Side-chain replacements in a minibinder for a bleomycin resistance protein

The starting design is a helical minibinder of 76 residues, and modelling finds no reliable way to seat it on its target, a bleomycin resistance protein from Bacteroidota. Nothing here is measured at the bench: structures and effects on binding are all computed.

Target sequence: MLTDIHPKLPMRDKAATKAYYVDQLGFSLFGSADYAGYLMVGLDQIQIHFFEYADLDPLENYGQVYIRTNAIDELYQSFLDRNIPIHPNAPLETKPWGQREFSVLDPDSNLLTFGQGS

Starting design: MKRAFAILERMRAVRKEISKNGSPALFQKFRELRAEFEEAVEEAGGTKDPDVREAVIDARYLDDLIARYEAYAASQ

A model of the two together, with the target as the first chain:
Amino acid sequence: MLTDIHPKLPMRDKAATKAYYVDQLGFSLFGSADYAGYLMVGLDQIQIHFFEYADLDPLENYGQVYIRTNAIDELYQSFLDRNIPIHPNAPLETKPWGQREFSVLDPDSNLLTFGQGS
Amino acid sequence: MKRAFAILERMRAVRKEISKNGSPALFQKFRELRAEFEEAVEEAGGTKDPDVREAVIDARYLDDLIARYEAYAASQ
Repeated sequence: MLTDIHPKLPMRDKAATKAYYVDQLGFSLFGSADYAGYLMVGLDQIQIHFFEYADLDPLENYGQVYIRTNAIDELYQSFLDRNIPIHPNAPLETKPWGQREFSVLDPDSNLLTFGQGS
Repeated sequence: MKRAFAILERMRAVRKEISKNGSPALFQKFRELRAEFEEAVEEAGGTKDPDVREAVIDARYLDDLIARYEAYAASQ
């Protein structure tokens, strides 16, 4: 009877992560913003948490999430309209296993993949 | 132009072929290019150069994607 999961990803700079997720991607702050070295954001039914790791080398960051959506084409177009960089190797594409998906990199090279099943 | 970038472009071309019709030969070709890429990164002095850093991040994305294509092909 597990009920929920919230990814915890590393961030080097809380202000930069906040600017990316809240100001660019449209997430909202979740919970209290008072905790040093920690950030919680939410959008719709999902949350993502971040722990501060100032010495992170982005090349050693394997943080990834797969975010399911019921409106992948609208989401992709909204990212393009807002000039959010799409990962150049991950444009919107339907894969042979039925997922229609695209990806972005956050400021710390965490990979966010958004996908919709067909 | 750094050798790592040339190899990355060849990896992207093989990825495009795999998305059309993956085969054991194409998956092996990708693995061989991936090994050459690692050598080219080392020749460039590792990841101190920002452009080399970007190429390494792109290559990791391709690793994940090719693994998913290979798993799909094996399940057919």

Every replacement is made in the binder, and each mutant is built from and compared with the running best, initially the starting design.

1. Q: What does A4L do, early in helix 1? A: It is expected to help, and is carried forward. Leu4 has no lasting contact with the target, so the interface offers no explanation. The larger hydrophobic side chain may act through the binder's own fold.

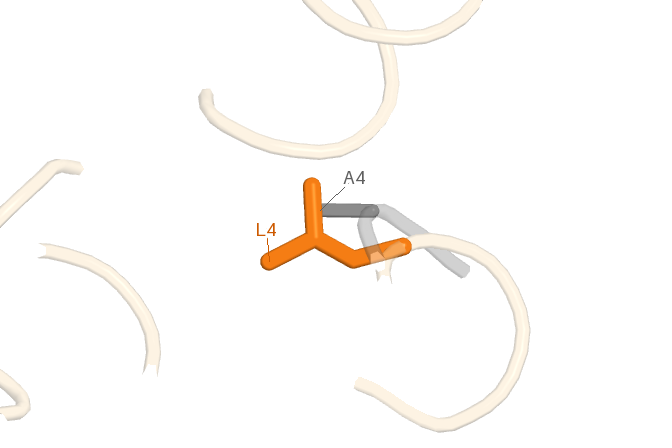
A4L with no target residue near enough to draw; close-ups show old side chains in gray, new ones in orange and target residues in blue. Throughout, dashed lines are the polar contacts of just the one model drawn; the text goes by what most predictions agree on, which may be fewer bonds.

2. Q: What comes of T47I, in a loop? A: Predicted stability is essentially unchanged, so Thr47 stays. Both side chains rest against the target's Leu59, and the greasier one brings no evident advantage. Neither does a new hydrogen bond from the binder's Asp58 to the target's Asn89.

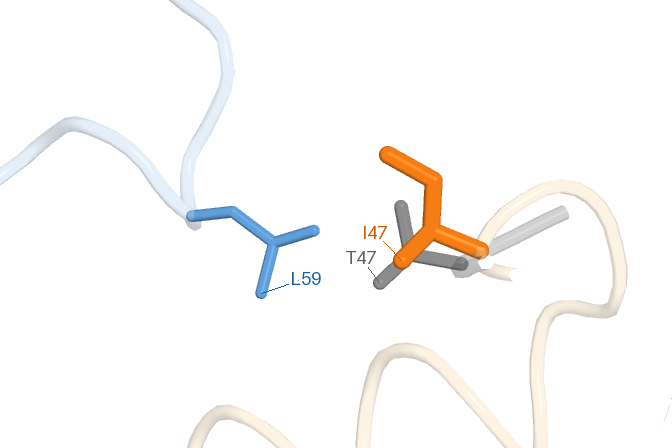
T47I beside the target's Leu59.

3. Q: How does D58H, in helix 3, fare? A: It is predicted to stabilize the complex greatly and joins the running best. Asp58 only grazes the target's His87, Pro88 and Asn89, whereas His58 packs against the first two and hydrogen-bonds to Asn89 through its backbone. The binder's Ile57 also gains contact with the target's Leu105 and Ser109. A flat, largely neutral ring probably suits these target rings better than a carboxylate does.

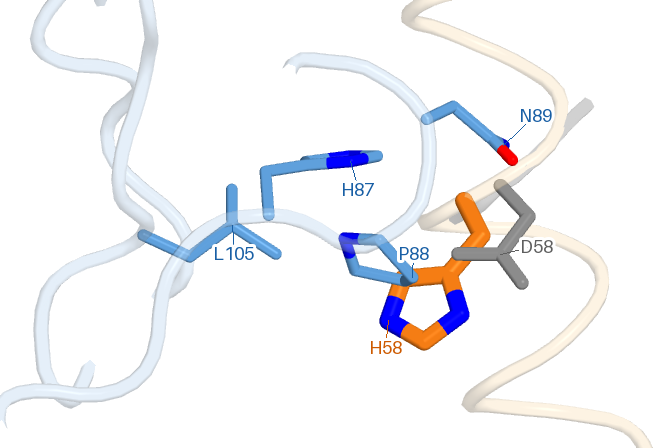
D58H with the target's His87, Pro88, Asn89 and Leu105.

4. Q: What about R53Y, also in helix 3? A: This is expected to hurt and is dropped. Arg53 forms a salt bridge with the target's Asp57 and leans on its Leu59. Tyrosine keeps Leu59 and adds the neighbouring Pro58 but gives up the charge pair, while the binder's Ile57 loses the target's Leu105. The extra packing apparently cannot cover these losses.

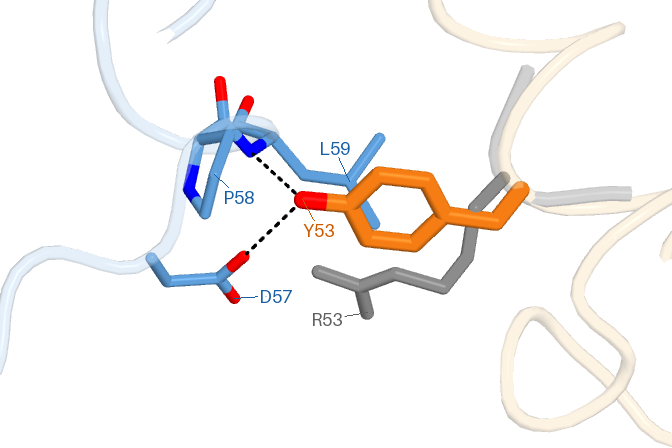
R53Y with the target's Asp57, Pro58 and Leu59.

5. Q: What happens with H58R? A: The complex is predicted to be strongly destabilized, and His58 stays. Arginine retains the packing against the target's His87 and Pro88 and the backbone bond to Asn89, so the contacts do not explain the result. A long, charged side chain may fit less well than a compact ring.

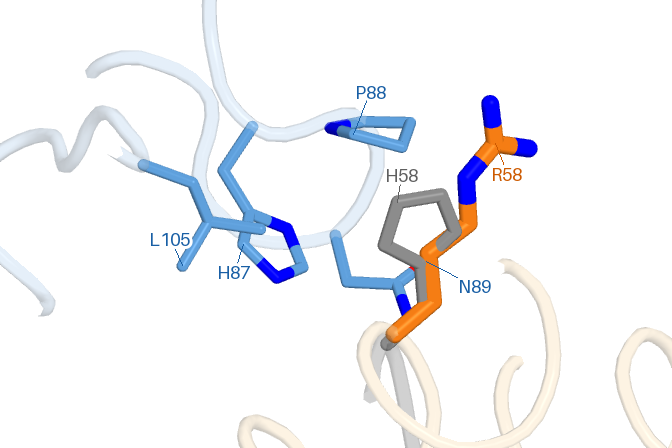
H58R with the target's His87, Pro88, Asn89 and Leu105.

6. Q: How do R15L, in helix 1, and H58Q do together? A: The pair is expected to hurt badly and is discarded. Arg15 makes a salt bridge with the target's Glu93, close to its like-charged Lys95, while leucine holds no steady contact. Gln58 keeps the target's Pro88 and Asn89 but loses His87, and the binder's Ile57 comes away from Leu105 and Ser109. This mutant cannot divide the blame between the replacements.

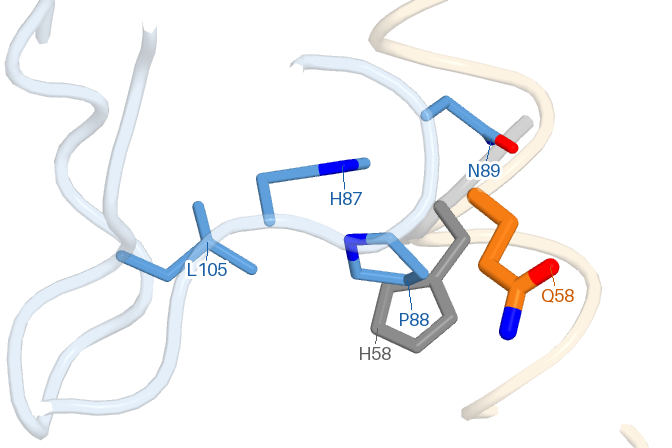
H58Q, one of two replacements, with the target's His87, Pro88, Asn89 and Leu105.

7. Q: What follows from R53Q with Y69L, both in helix 3? A: A large destabilization is predicted, and neither is kept. The mutant cannot be placed reliably on the target. It removes both the charge that pairs with the target's Asp57 and the ring that lies against its Lys95, Pro96 and Trp97; either loss could matter.

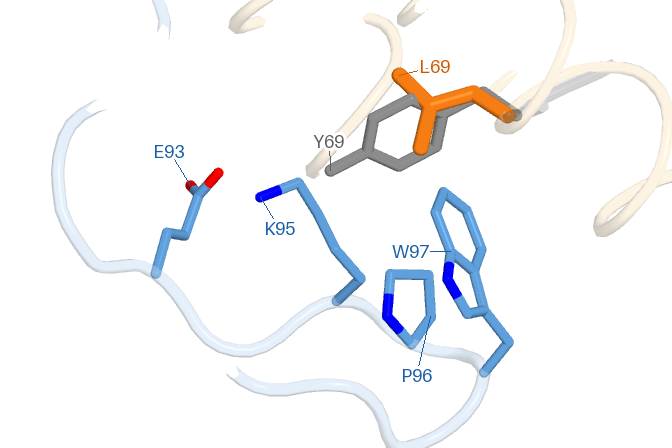
Y69L, with the mutant laid onto the earlier design's pose, near the target's Glu93, Lys95, Pro96 and Trp97.

8. Q: And R12K, in helix 1, combined with R53Y? A: They are expected to hurt severely, leaving the running best unchanged. Arg12 hydrogen-bonds to the target's Asn89, which lysine only brushes. Tyr53 again trades the target's Asp57 for Pro58, and the binder's Ile57 loses Leu105 and Ser109. R53Y alone costs less, suggesting that the shorter lysine adds to the damage.

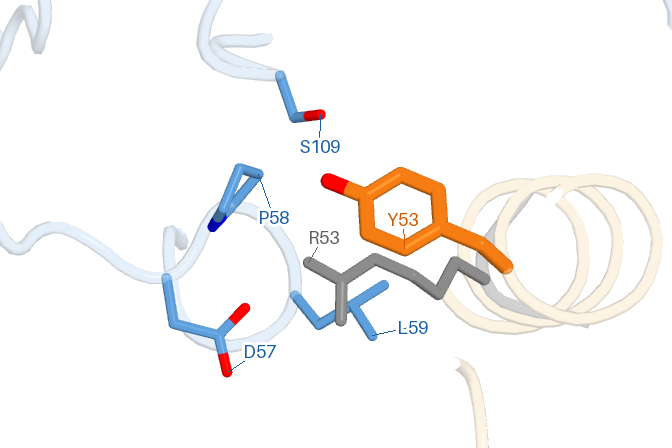
R53Y, one of two replacements, with the target's Asp57, Pro58, Leu59 and Ser109.

9. Q: What is the effect of Y61F, in helix 3? A: It is predicted to destabilize the complex, so Tyr61 remains. Both rings touch the target's His87, Asn89, Ala90 and Leu111, leaving no lost contact to blame. The hydroxyl is the only chemical difference and may suit these partly polar surroundings.

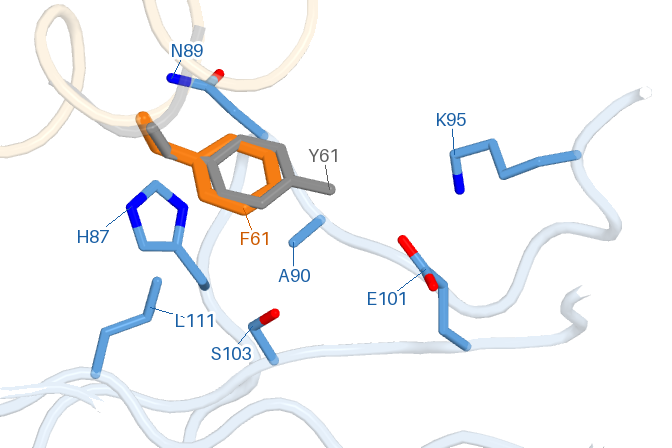
Y61F with the target's His87, Asn89, Ala90, Lys95, Glu101, Ser103 and Leu111.

10. Q: How does the next-door replacement R60T turn out? A: It is expected to hurt greatly and is set aside. Arg60 hydrogen-bonds to the target's backbone at Pro58, Leu59 and Asn61 and lies against its Tyr62. With threonine, no dependable binding position emerges, probably because so short a side chain cannot reach several carbonyls as arginine can.

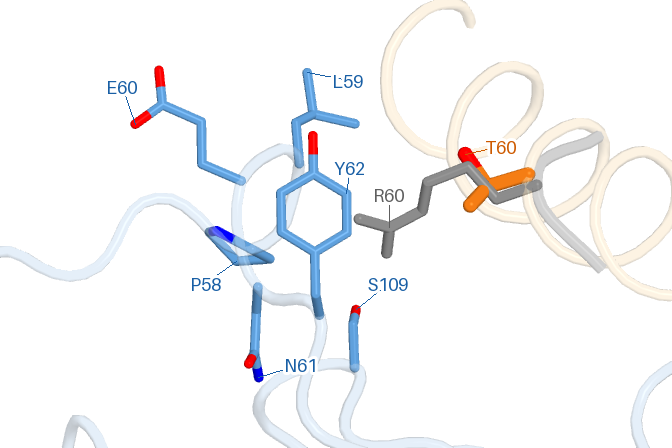
R60T with the target's Pro58, Leu59, Glu60, Asn61, Tyr62 and Ser109.

11. Q: What does H58Q do by itself? A: A large loss of stability is predicted, and histidine is retained. Gln58 touches the target's Pro88 but loses His87 and the backbone bond to Asn89, while the binder's Ile57 parts from Leu105 and Ser109. This replacement alone could account for mutant 6, leaving the effect of R15L unknown. Aspartate, arginine and glutamine all trail histidine, which points to its ring.

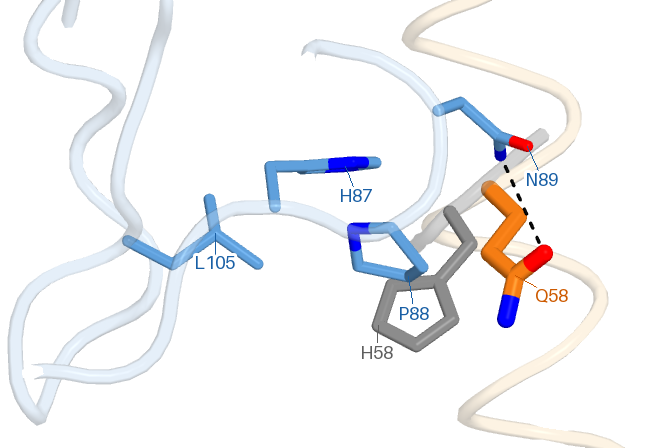
H58Q with the target's His87, Pro88, Asn89 and Leu105.

12. Q: What comes of R68P, late in helix 3? A: It is predicted to destabilize the complex heavily and is not kept. Arg68 rests on the target's Trp97 and forms a salt bridge with its Glu101, but the mutant has no trustworthy placement. Proline lacks the backbone NH that a helix needs, so it may distort the helix as well as remove those contacts.

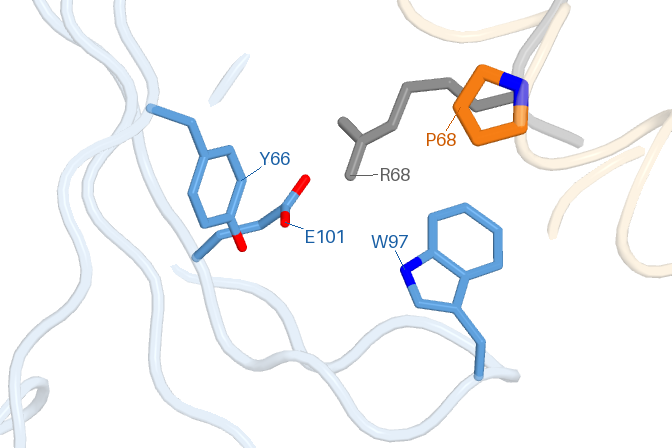
R68P with the target's Tyr66, Trp97 and Glu101.

13. Q: And R68K at the same position? A: It is expected to make little difference, and Arg68 stays. Lysine still lies against the target's Trp97, though the Glu101 salt bridge goes, as does the contact between the binder's Tyr61 and the target's Leu111. The bridge therefore seems dispensable, and proline's cost more likely comes from helix distortion or lost packing.

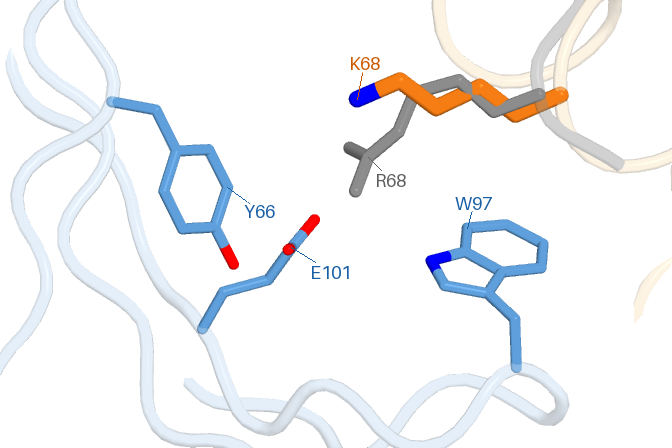
R68K with the target's Tyr66, Trp97 and Glu101.

14. Q: How does H58Q fare alongside R60K? A: Together they are expected to hurt a great deal and are dropped. Gln58 only skims the target's His87, Pro88 and Asn89, and the binder's Ile57 again loses Leu105 and Ser109. Lys60 keeps the target's Tyr62 and the bonds to its Leu59 and Asn61 backbone, but misses Pro58. Since H58Q is so costly alone, lysine's own effect is unclear.

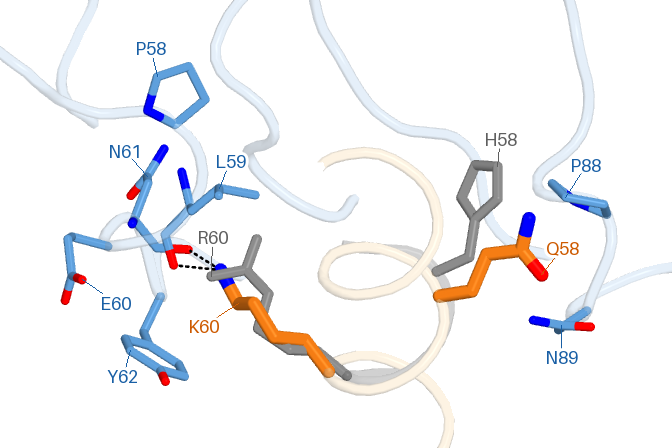
R60K and H58Q with the target's Pro58, Leu59, Glu60, Asn61, Tyr62, Pro88 and Asn89.

15. Q: What happens with R60S? A: The model predicts a sharp destabilization, so Arg60 remains. As with threonine, the binder has no reliable seat. A small hydroxyl side chain apparently cannot stand in for arginine's hydrogen bonds to the target's backbone and its packing against Tyr62.

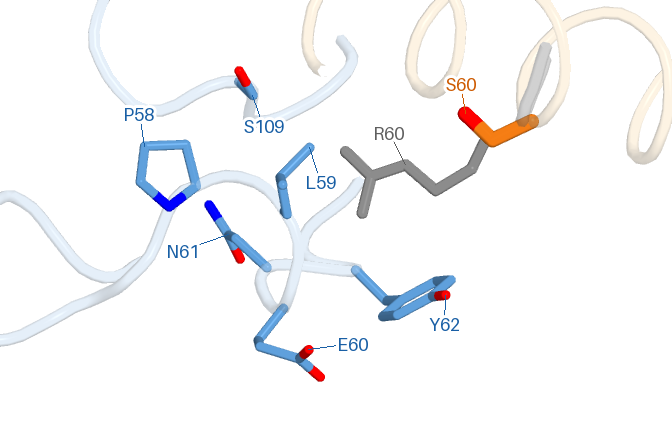
R60S, with the mutant laid onto the earlier design's pose, near the target's Pro58, Leu59, Glu60, Asn61, Tyr62 and Ser109.

16. Q: What do L8D, in helix 1, and G22P, in a loop, do together? A: They are expected to help, and both are carried forward. Neither position steadily touches the target before or after, and the binder's Tyr61 even loses the target's Leu111, so contacts do not explain the gain. Proline may stiffen the loop, or aspartate may improve the charge balance, but neither is tested alone.

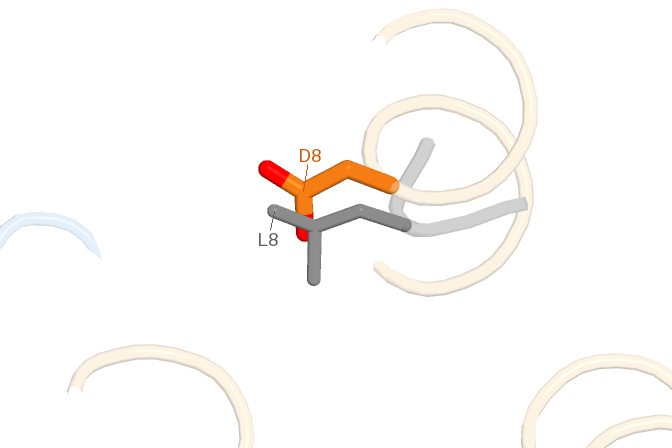
L8D, one of two replacements, with no target residue near enough to draw.

17. Q: What is the effect of S19D, in helix 1? A: It is predicted to stabilize the complex and enters the running best. Ser19 hardly meets the target's Glu93, and aspartate puts a like charge beside it, normally a drawback. Meanwhile the binder's Arg15 gains a hydrogen bond to the target's Asn89 backbone, and Tyr69 loses the target's Lys95. Aspartate may help by orienting Arg15, one helical turn away.

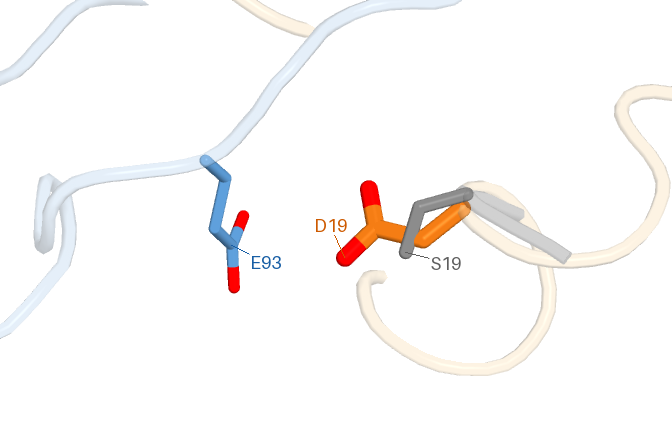
S19D beside the target's Glu93.

18. Q: How does Y72Q, near the end of helix 3, turn out? A: It is expected to hurt, and Tyr72 stays. Tyrosine covers the target's Pro96 and Trp97, while glutamine touches only Trp97. The binder's Arg60 also loses its bond to the target's Pro58 backbone. A broad aromatic face likely suits these two rings better than a narrow amide.

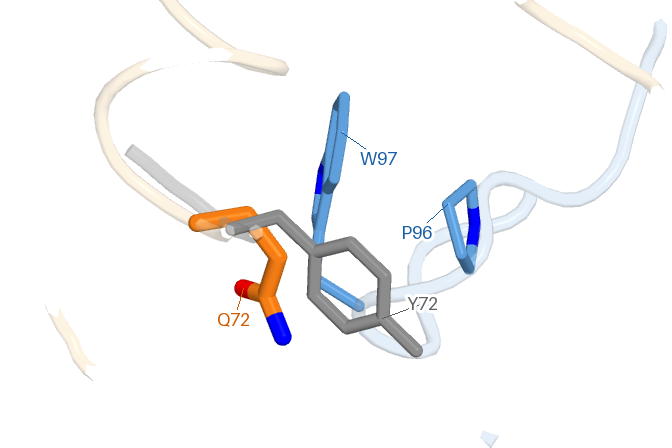
Y72Q with the target's Pro96 and Trp97.

The best design overall is mutant 17, carrying A4L, L8D, S19D, G22P and D58H. It is predicted to form a far more stable complex than the start, with a confidently modelled interface.

Final design: MKRLFAIDERMRAVRKEIDKNPSPALFQKFRELRAEFEEAVEEAGGTKDPDVREAVIHARYLDDLIARYEAYAASQ

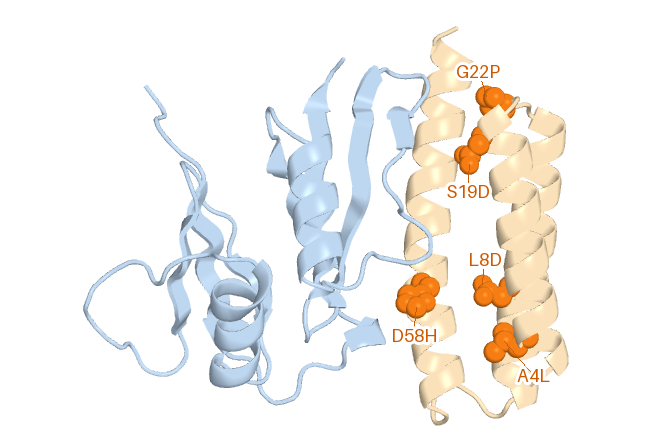
The final complex, with the target in pale blue, the binder in pale orange and side chains that differ from the start as orange spheres.

The predictions favor a binder whose third helix spans three target patches. At the target's Asp57 to Tyr62 stretch, they favor Arg60 for backbone hydrogen bonds and Arg53 for a salt bridge. The binder's Thr47, Val56 and Ile57 also surround the target's Leu59, with Ile57 reaching Leu105 and Ser109. At the target's His87 to Ala90, they favor histidine at binder position 58 and tyrosine at 61, with Leu62 alongside. At the target's Pro96 and Trp97, they favor an aromatic ring at 72, accompanied by Leu65, Tyr69 and either arginine or lysine at 68. From helix 1, Arg15 pairs with the target's Glu93, and aspartate is favored over serine at 19 despite its charge.

The predictions argue against short side chains at binder position 60, aspartate, arginine or glutamine at 58, tyrosine at 53, phenylalanine at 61, proline at 68 and glutamine at 72. They also suggest that positions away from the interface deserve attention.